# Substitutions in an antibody Fv against an HTH gntR-type domain-containing protein

Target, an HTH gntR-type domain-containing protein: MRIDPRSHTPVYIQLADLLRKQIESGEVAPGSVLASETRLSQEHAIGRESVRMAVAILRSEGLVSTSRGRGTWVRETPRRSDAELAPGGSAIARMPSSRERREMDLDEGVPVLEIHSPDGEVQIVPADQTRIIRPQSA

Starting Fv, with VH and VL each numbered sequentially: VH: QVQLQQSGAELMKPGASVKISCKATGYLLRFYYTAWVKQRPGHGLEWIGEINTQIKAYNYNEKFKGKATFTADTSSNTAYMQLSSLTSEDSAVYYCARIGRRINSMDYWGQGTTLTVSS VL: DIQMTQTTSSLSASLGDRVTISCRASQDIRNRLNWYQQKPDGTVKLLIYYASILESGVPSRFSGSGSGTDYSLTISNLEQEDIATYFCQQTQGLPYTFGGGTKLEIK

Backbone model:
């Protein structure tokens, strides 16, 4: 629960783990704004650079987003749409290119799914809005 | 700059079909859901459904199944909604809208297309 | 289907007033609630998503609140440009549904 500066684990990793548990438990709800870097620094008695590093970890994991004027908030779980993976097809998870991220308006930390159909068609979709399912029997 | 431009007003007879277009500029339509919304005086707004061609998702409000059909042409960056077997109940303003990444909000709307069905 | 209710269909207020528009869902929608503004010319804009988060470019005099089944949109310091109809919309479940709208007029 408390950050221990004498631990083998760096303090910024400890803070990231603490915040991640709060997000995953629902203690900090989706859409909620995290406490500011200054407040987190004061509450945990750690440097602001360590707070920024902890937040950067959460952002790279797709758990939070940051924008100027709004601060850092917990990303909402978007509604997922089903995409069928046909027999003989495959799916690959990867990070989007810079161009893909801009064109698809993806938050940092959001991967894409590359869905390959057996006929050679390739679909690239945001992973946080897509659920891959088996085709249902006709 | 994101914009949705819809086709113009339509005057139709009962039993006919109509196809309303929604041209997107400033973004690639294939990567987003496009929603369709009906507005009649006194009946508020009704979500007709949505289409995303990238994942081949077509979600229709059950009330509009058989009435509305969604298509899209990715080469022209345009979504379409066809309404069939028109009746006076189909007289309304129809909007297309982009579904944004933030909790399925409709972040950009077309200007609306007025459909009048009269005998 | 999840029903959305805006019990006040029209509302009249003076410039500079604070008004609150209510929206009730027939079941818990877990803050999946959007607010839209429809101007008299038919132009529709997103104001608020996830119950309380302002869309980019929306004036700070707009705010959203609520949870569970009860939500509200508050407009402080009413301006002439705020003449519009305001709709709530749930996105918790398909089909997405809208409230009946609240028409705001300035005295």
């Amino acid at each position: 629960m408390r950050i221990d500066p004498r631990s083998h684990t760096p303090v910024y990793i400890q803070l990231a783990d603490l915040l991640r548990k709060q997000i995953e438990s629902g203690e900090v709800a989706p859409g909620s704004v995290l406490a500011s870097e200054t407040r987190l620094s004061q509450e945990h008695a750690i440097g602001r650079e360590s707070v920024r590093m902890a937040v950067a970890i959460l952002r790279s994991e797709g758990l939070v987003s940051t924008s100027r004027g709004r601060g850092t908030w917990v990303r909402e779980t978007p509604r997922r749409s089903d995409a069928e993976l046909a027999p003989g097809g495959s799916a690959i998870a990867r990070m989007p290119s810079s161009r893909e991220r801009r064109e698809m308006d993806l938050d940092e930390g959001v991967p894409v799914l590359e869905i390959h159909s057996p006929d050679g068609e390739v679909q690239i979709v945001p992973a946080d809005q897509t659920r891959i399912i088996r085709p249902q029997s006709a | 700059q994101v914009q949705l431009q819809q086709s113009g007003a339509e005057l139709m007879k009962p039993g006919a079909s109509v196809k309303i277009s929604c041209k997107a500029t400033g973004y690639l339509l294939r990567f987003y859901y496009t929603a369709w919304v009906k507005q009649r005086p006194g009946h508020g707004l009704e979500w007709i459904g949505e289409i995303n061609t990238q994942i081949k998702a077509y979600n229709y409000n059950e009330k509009f199944k058989g009435k509305a059909t969604f298509t899209a042409d990715t080469s022209s960056n345009t979504a379409y909604m066809q309404l069939s077997s028109l009746t006076s109940e189909d007289s309304a303003v129809y909007y297309c809208a982009r579904i944004g990444r933030r909790i399925n909000s409709m972040d950009y709307w077309g200007q609306g297309t007025t459909l009048t069905v009269s005998s | 289907d999840i029903q959305m209710t805006q019990t006040t269909s029209s509302l009249s207020a003076s410039l500079g007033d604070r008004v609150t528009i209510s929206c009730r869902a027939s079941q818990d929608i877990r803050n999946r609630l959007n607010w839209y503004q429809q101007k008299p010319d038919g132009t529709v804009k997103l104001l608020i998503y996830y119950a309380s988060i302002l869309e980019s470019g929306v004036p700070s005099r707009f705010s959203g609140s609520g949870s569970g089944t009860d939500y509200s949109l508050t407009i402080s310091n009413l301006e002439q440009e705020d003449i519009a109809t305001y709709f709530c919309q749930q996105t918790q479940g398909l089909p997405y549904t809208f409230g009946g709208g609240t028409k705001l007029e300035i005295k």

Nothing here is measured; every structure and every effect on binding is a prediction.

## Mutant 1

Problem: What is the net effect on binding of VH L28D, Y33W, R101N and R102P?

Solution: A predicted loss, so the starting design remains the template, the best design so far. Neither docks reliably, and no contact explains these changes to CDR-H1 and CDR-H3.

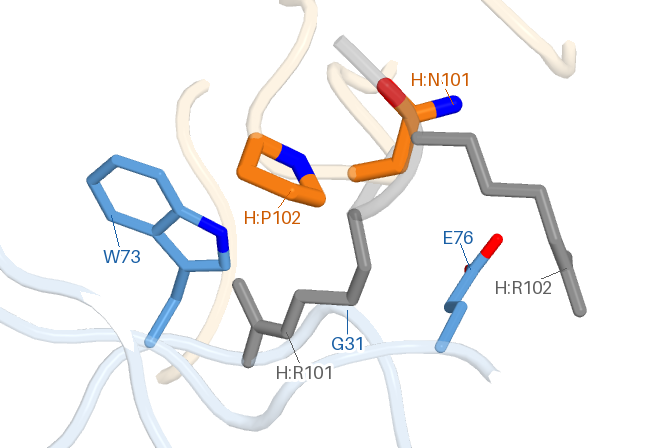
VH R101N and R102P near target G31, W73 and E76, with the old binder overlaid on the new pose (old side chains gray, new orange, target blue). Here and below, any dashes link polar atoms that lie close in one sampled model; the text follows the consensus of the predictions, so the two can differ.

## Mutant 2

Problem: Is VH R101S good or bad news for binding?

Solution: Bad news, as modelled. Serine removes length and positive charge from CDR-H3, but the pose is too uncertain to say which matters.

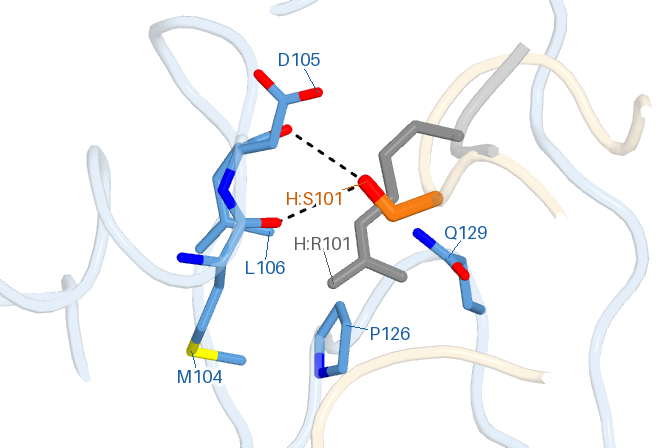
VH R101S with target M104, D105, L106, P126 and Q129.

## Mutant 3

Problem: Does VL Y50R weaken or strengthen the association?

Solution: Neither, in the prediction, and the template stands. Trading a CDR-L2 ring for a positive charge leaves the docking unresolved.

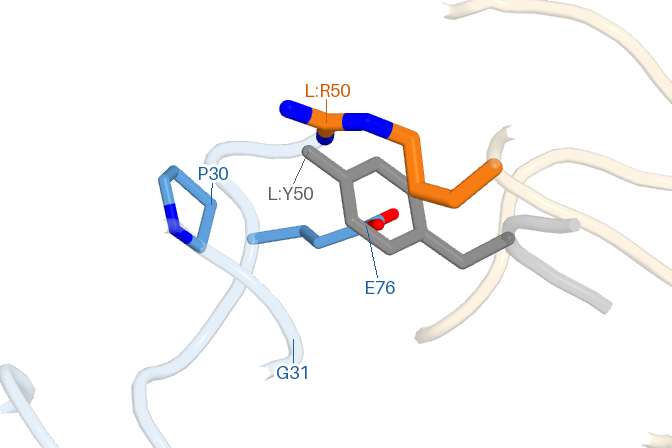
VL Y50R with target P30, G31 and E76.

## Mutant 4

Problem: What is the net effect of VH N104S?

Solution: A predicted gain, making this the new template. The Fv now has a defined pose, yet the serine makes no consistent contact with the target. The smaller side chain may help indirectly, by letting CDR-H3 settle.

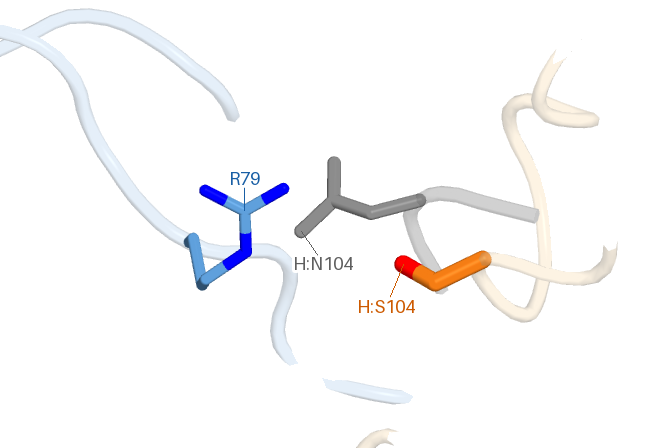
VH N104S with target R79.

## Mutant 5

Problem: Is VL Y96W good or bad news?

Solution: Neither, as computed, so it is not kept. The CDR-L3 tyrosine hydrogen-bonds to target R79, while tryptophan only grazes it. That bond appears dispensable.

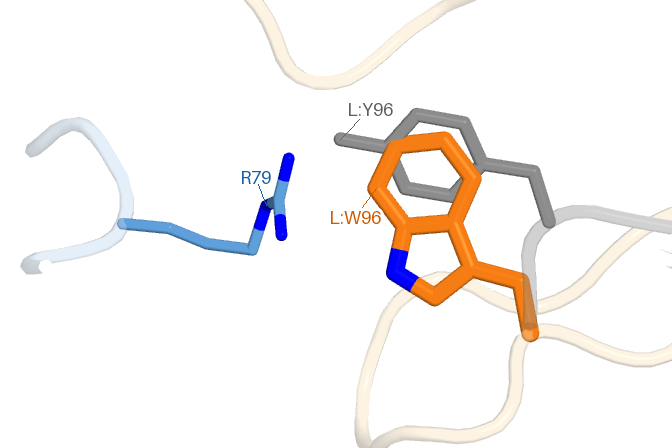
VL Y96W with target R79.

## Mutant 6

Problem: Does VH R101I weaken or strengthen the association?

Solution: It greatly weakens the predicted association. In the template, this CDR-H3 arginine hydrogen-bonds to the backbone of target M104 and lies against target M104 and D105. Isoleucine's side chain cannot donate that bond, which may be why the pose becomes unreliable.

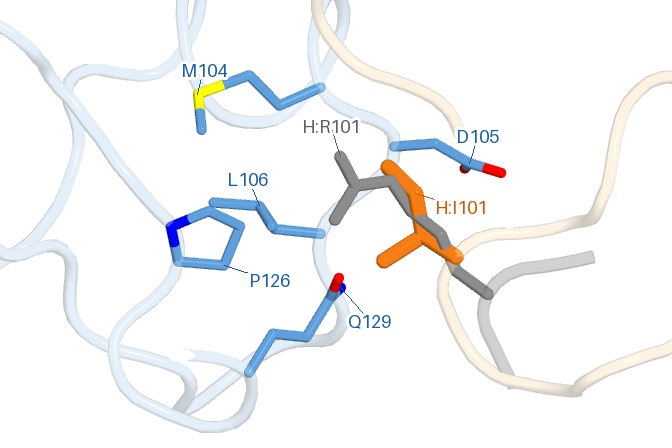
VH R101I with target M104, D105, L106, P126 and Q129.

## Mutant 7

Problem: What is the net effect of VH Y32N and R101P with VL Y50F and Y96F?

Solution: A large predicted loss, with no dependable pose. The template's VH Y32, VH R101 and VL Y96 hydrogen-bond to target D105, M104 and R79 respectively, and VL Y50 rests on target P30. Proline, like isoleucine, offers no donor, but the blame cannot be assigned to it alone.

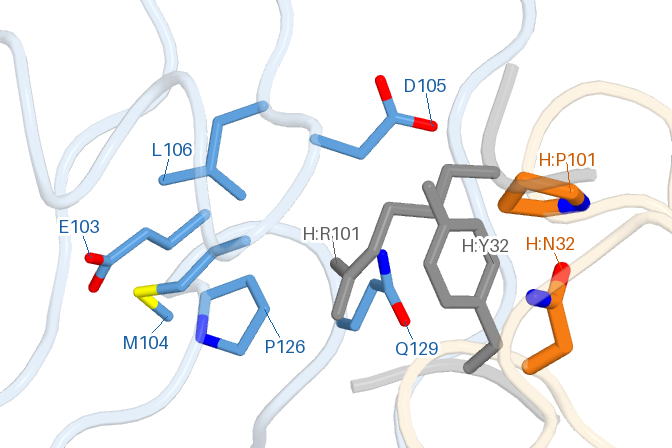
VH R101P and Y32N with target E103, M104, D105 and L106.

## Mutant 8

Problem: Are VH Y32R, E50I and I55F with VL Y50F good or bad news?

Solution: Very bad news, as modelled, and the docking turns uncertain. In CDR-H2, isoleucine cannot keep the salt bridge from VH E50 to target R79, and a bulkier ring replaces VH I55 beside target V125. The contacts with target D105 and P30 are also in play, so the bridge is only one suspect.

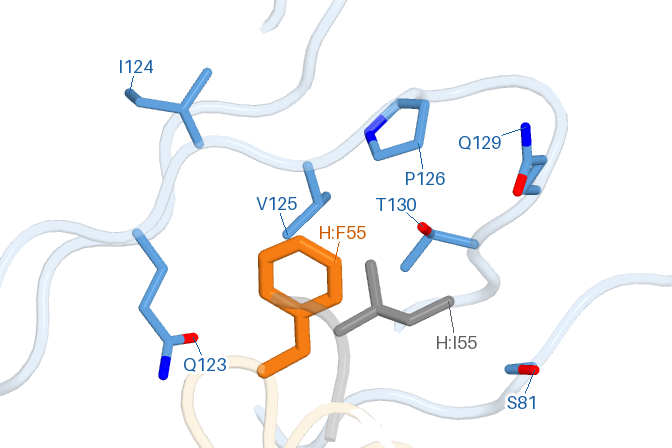
VH I55F with target S81, Q123, I124 and V125.

## Mutant 9

Problem: Do VH E50G, R101S and I103T with VL I53V weaken or strengthen the association?

Solution: They weaken it sharply in the prediction, leaving no trustworthy pose. Every side chain shrinks: the salt bridge partner of target R79, the donor to target M104, and the isoleucines against target E76 (VH I103) and G31 (VL I53). Lost reach and lost charge may both contribute.

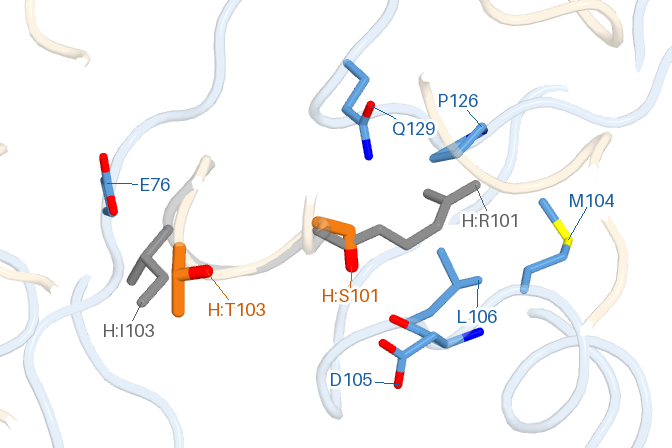
VH R101S and I103T, overlaid on the template's pose, with target E76, M104 and D105.

## Mutant 10

Problem: What is the net effect of VH Y32F?

Solution: A large predicted gain, and this becomes the template. The CDR-H1 tyrosine hydrogen-bonds to target D105; phenylalanine instead nestles against target M104 and D105. A ring without a hydroxyl probably fits closer to the greasy methionine.

Elsewhere, VH Y33 settles against target S81, VH Q54 meets target Q123, and VH I55 moves from target V125 to A83. VH R102 loses its packing against target D107.

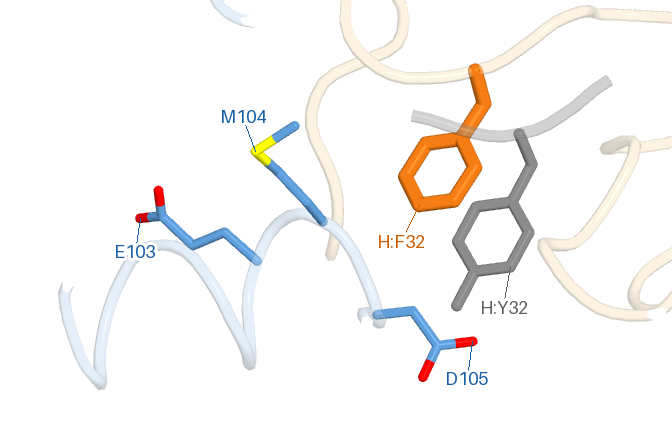
VH Y32F with target E103, M104 and D105.

## Mutant 11

Problem: Is VL S52N good or bad news?

Solution: Neither, as computed, and the template is unchanged. The CDR-L2 serine has no stable contact, and asparagine just brushes target R70. A new salt bridge from VL R30 to target E76 may offset the packing lost by VH I103 on target E76 and VL Y50 on target P30.

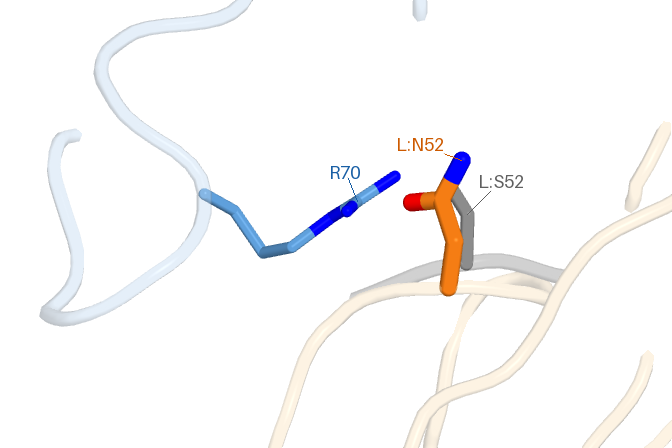
VL S52N with target R70.

## Mutant 12

Problem: Do VH R30F, Y33F and R101I with VL R32H weaken or strengthen the association?

Solution: They greatly weaken the modelled association, and the pose is no longer reliable. The VH substitutions remove side chains that can hydrogen-bond, where the template bonds to the target's V122 backbone, S81, M104 backbone and Q129. VL R32 only skims target T77. VH R101I is harmful alone on an earlier template and could suffice here.

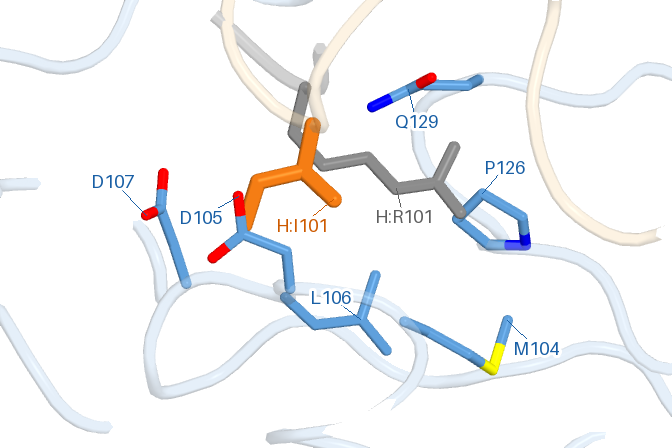
VH R101I, overlaid on the template's pose, with target M104, D105, L106 and Q129.

## Mutant 13

Problem: What is the net effect of VH F31Y, F32L and S104G with VL L54R?

Solution: A large predicted loss, with uncertain docking. VH F31 and F32 both press on target M104; one gains a hydroxyl and the other loses its ring. Glycine may also loosen CDR-H3 near target R79, and VL R54 brings a like charge toward target R70. These causes cannot be separated.

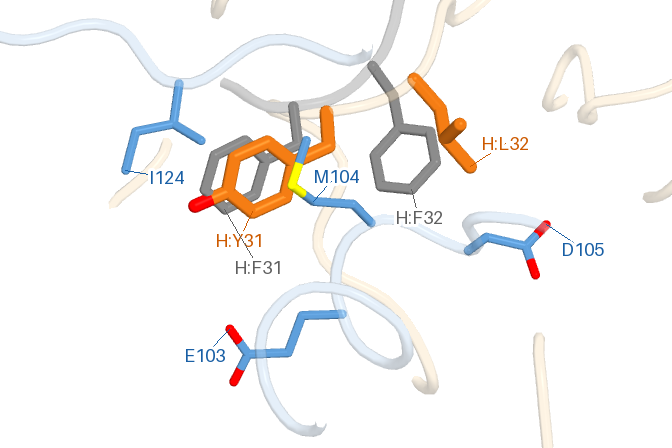
VH F31Y and F32L with target E103, M104, D105 and I124.

## Mutant 14

Problem: Are VH Y33R and Q54E with VL L54F and Y96I good or bad news?

Solution: Neither, as predicted, so none is carried forward. VH R33 gives up the tyrosine's hold on target S81 and sits near the like-charged target R79. VL I96 loses the hydrogen bond to that arginine, though VH S104 gains one, and VL F54 drifts from target R70. VH E54 keeps the bond to the backbone of target I124, adds a backbone bond to target Q123 and touches target V125. Gains and losses may cancel.

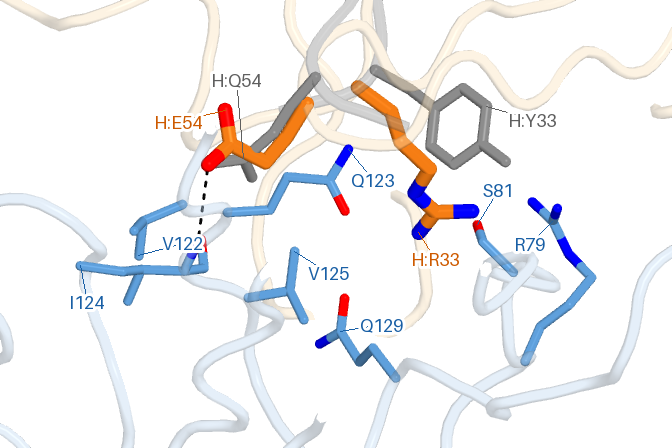
VH Q54E and Y33R with target R79, S81, Q123, I124 and V125.

## Mutant 15

Problem: Does VH I103K weaken or strengthen the association?

Solution: It strongly weakens the computed association. The isoleucine leans on target E76, but lysine finds no lasting partner despite its opposite charge. VH Y33, Q54 and I55 also lose their packing on target S81, Q123 and A83, although VH F31 reaches target E103 and VH I55 returns to target V125. The branched, nonpolar residue may help shape CDR-H3.

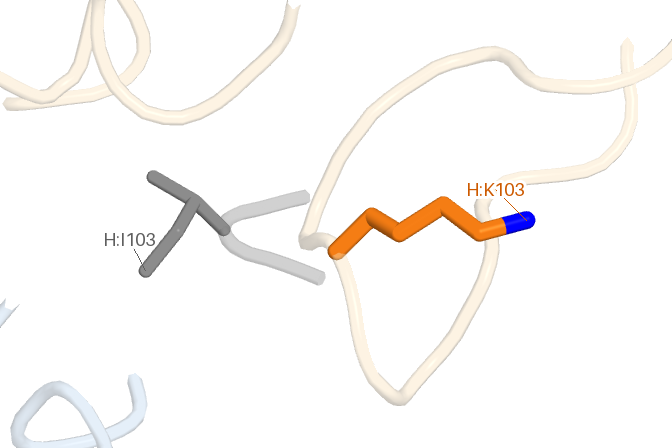
VH I103K, with the old binder overlaid on the new pose and no target residue near enough to draw.

## Mutant 16

Problem: What is the net effect of VH L28I, Y33K and R101N with VL Y96W?

Solution: A predicted gain, and all are kept. VH N101 preserves the hydrogen bonds to target Q129 and the M104 backbone, and adds one from its own backbone to target Q129. Its amide may serve where isoleucine cannot bond and serine is too short. VH R102 now lies against target D105 and D107, VH F31 meets target E103, and VH D107 no longer crowds the like-charged target D105.

VH I28, out of contact as leucine, grazes target E103. Less favorably, VH K33 trades target S81 for a place near the positive target R79, VL W96 drops the bond to that arginine, and VH I103 leaves target E76. No single substitution can take the credit.

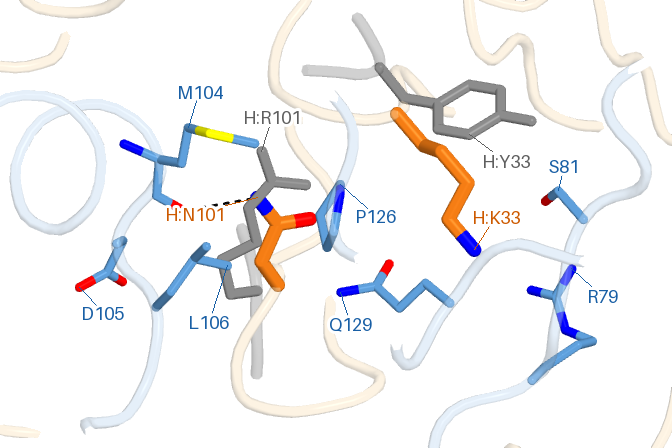
VH R101N and Y33K with target R79, S81, M104, L106 and Q129.

## What this target wants

Mutant 16 is the best design, with a confidently modelled interface and far better predicted binding than the start. It carries VH L28I, Y32F, Y33K, R101N and N104S with VL Y96W.

Final sequence: VH: QVQLQQSGAELMKPGASVKISCKATGYILRFFKTAWVKQRPGHGLEWIGEINTQIKAYNYNEKFKGKATFTADTSSNTAYMQLSSLTSEDSAVYYCARIGNRISSMDYWGQGTTLTVSS VL: DIQMTQTTSSLSASLGDRVTISCRASQDIRNRLNWYQQKPDGTVKLLIYYASILESGVPSRFSGSGSGTDYSLTISNLEQEDIATYFCQQTQGLPWTFGGGTKLEIK

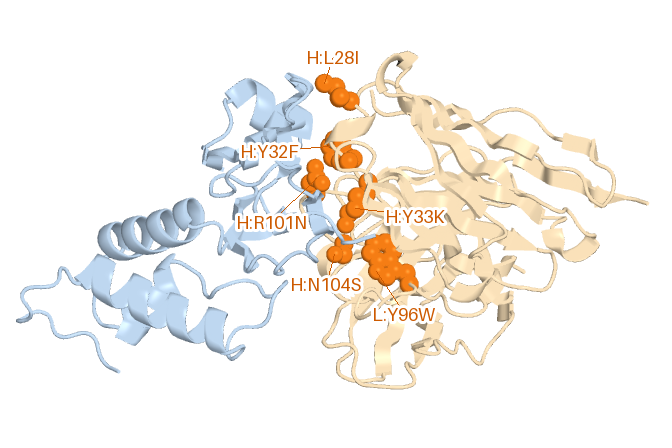
The final complex, with the target pale blue, the binder pale orange and side chains that differ from the start as orange spheres.

The predictions favor phenylalanine at VH 32, beside VH F31, over target M104. They favor serine over asparagine at VH 104, and arginine or asparagine at VH 101 to bond with the target's M104 backbone and Q129.

The model also pairs opposite charges: VH E50 with target R79, VH R102 with target D105 and D107, and VL R32 with target E76. VH Q54 and I55 hold the target strands at Q123, I124, S81 and A83, while VL Y50 and I53 cover target G31, E76 and W73. Single substitutions do not establish the value of these contacts.

VH 33, VL 52 and VL 96 appear tolerant. The predictions argue against isoleucine or serine at VH 101 and lysine at VH 103 and, less certainly, against removing the VH E50 charge or the VH F32 ring.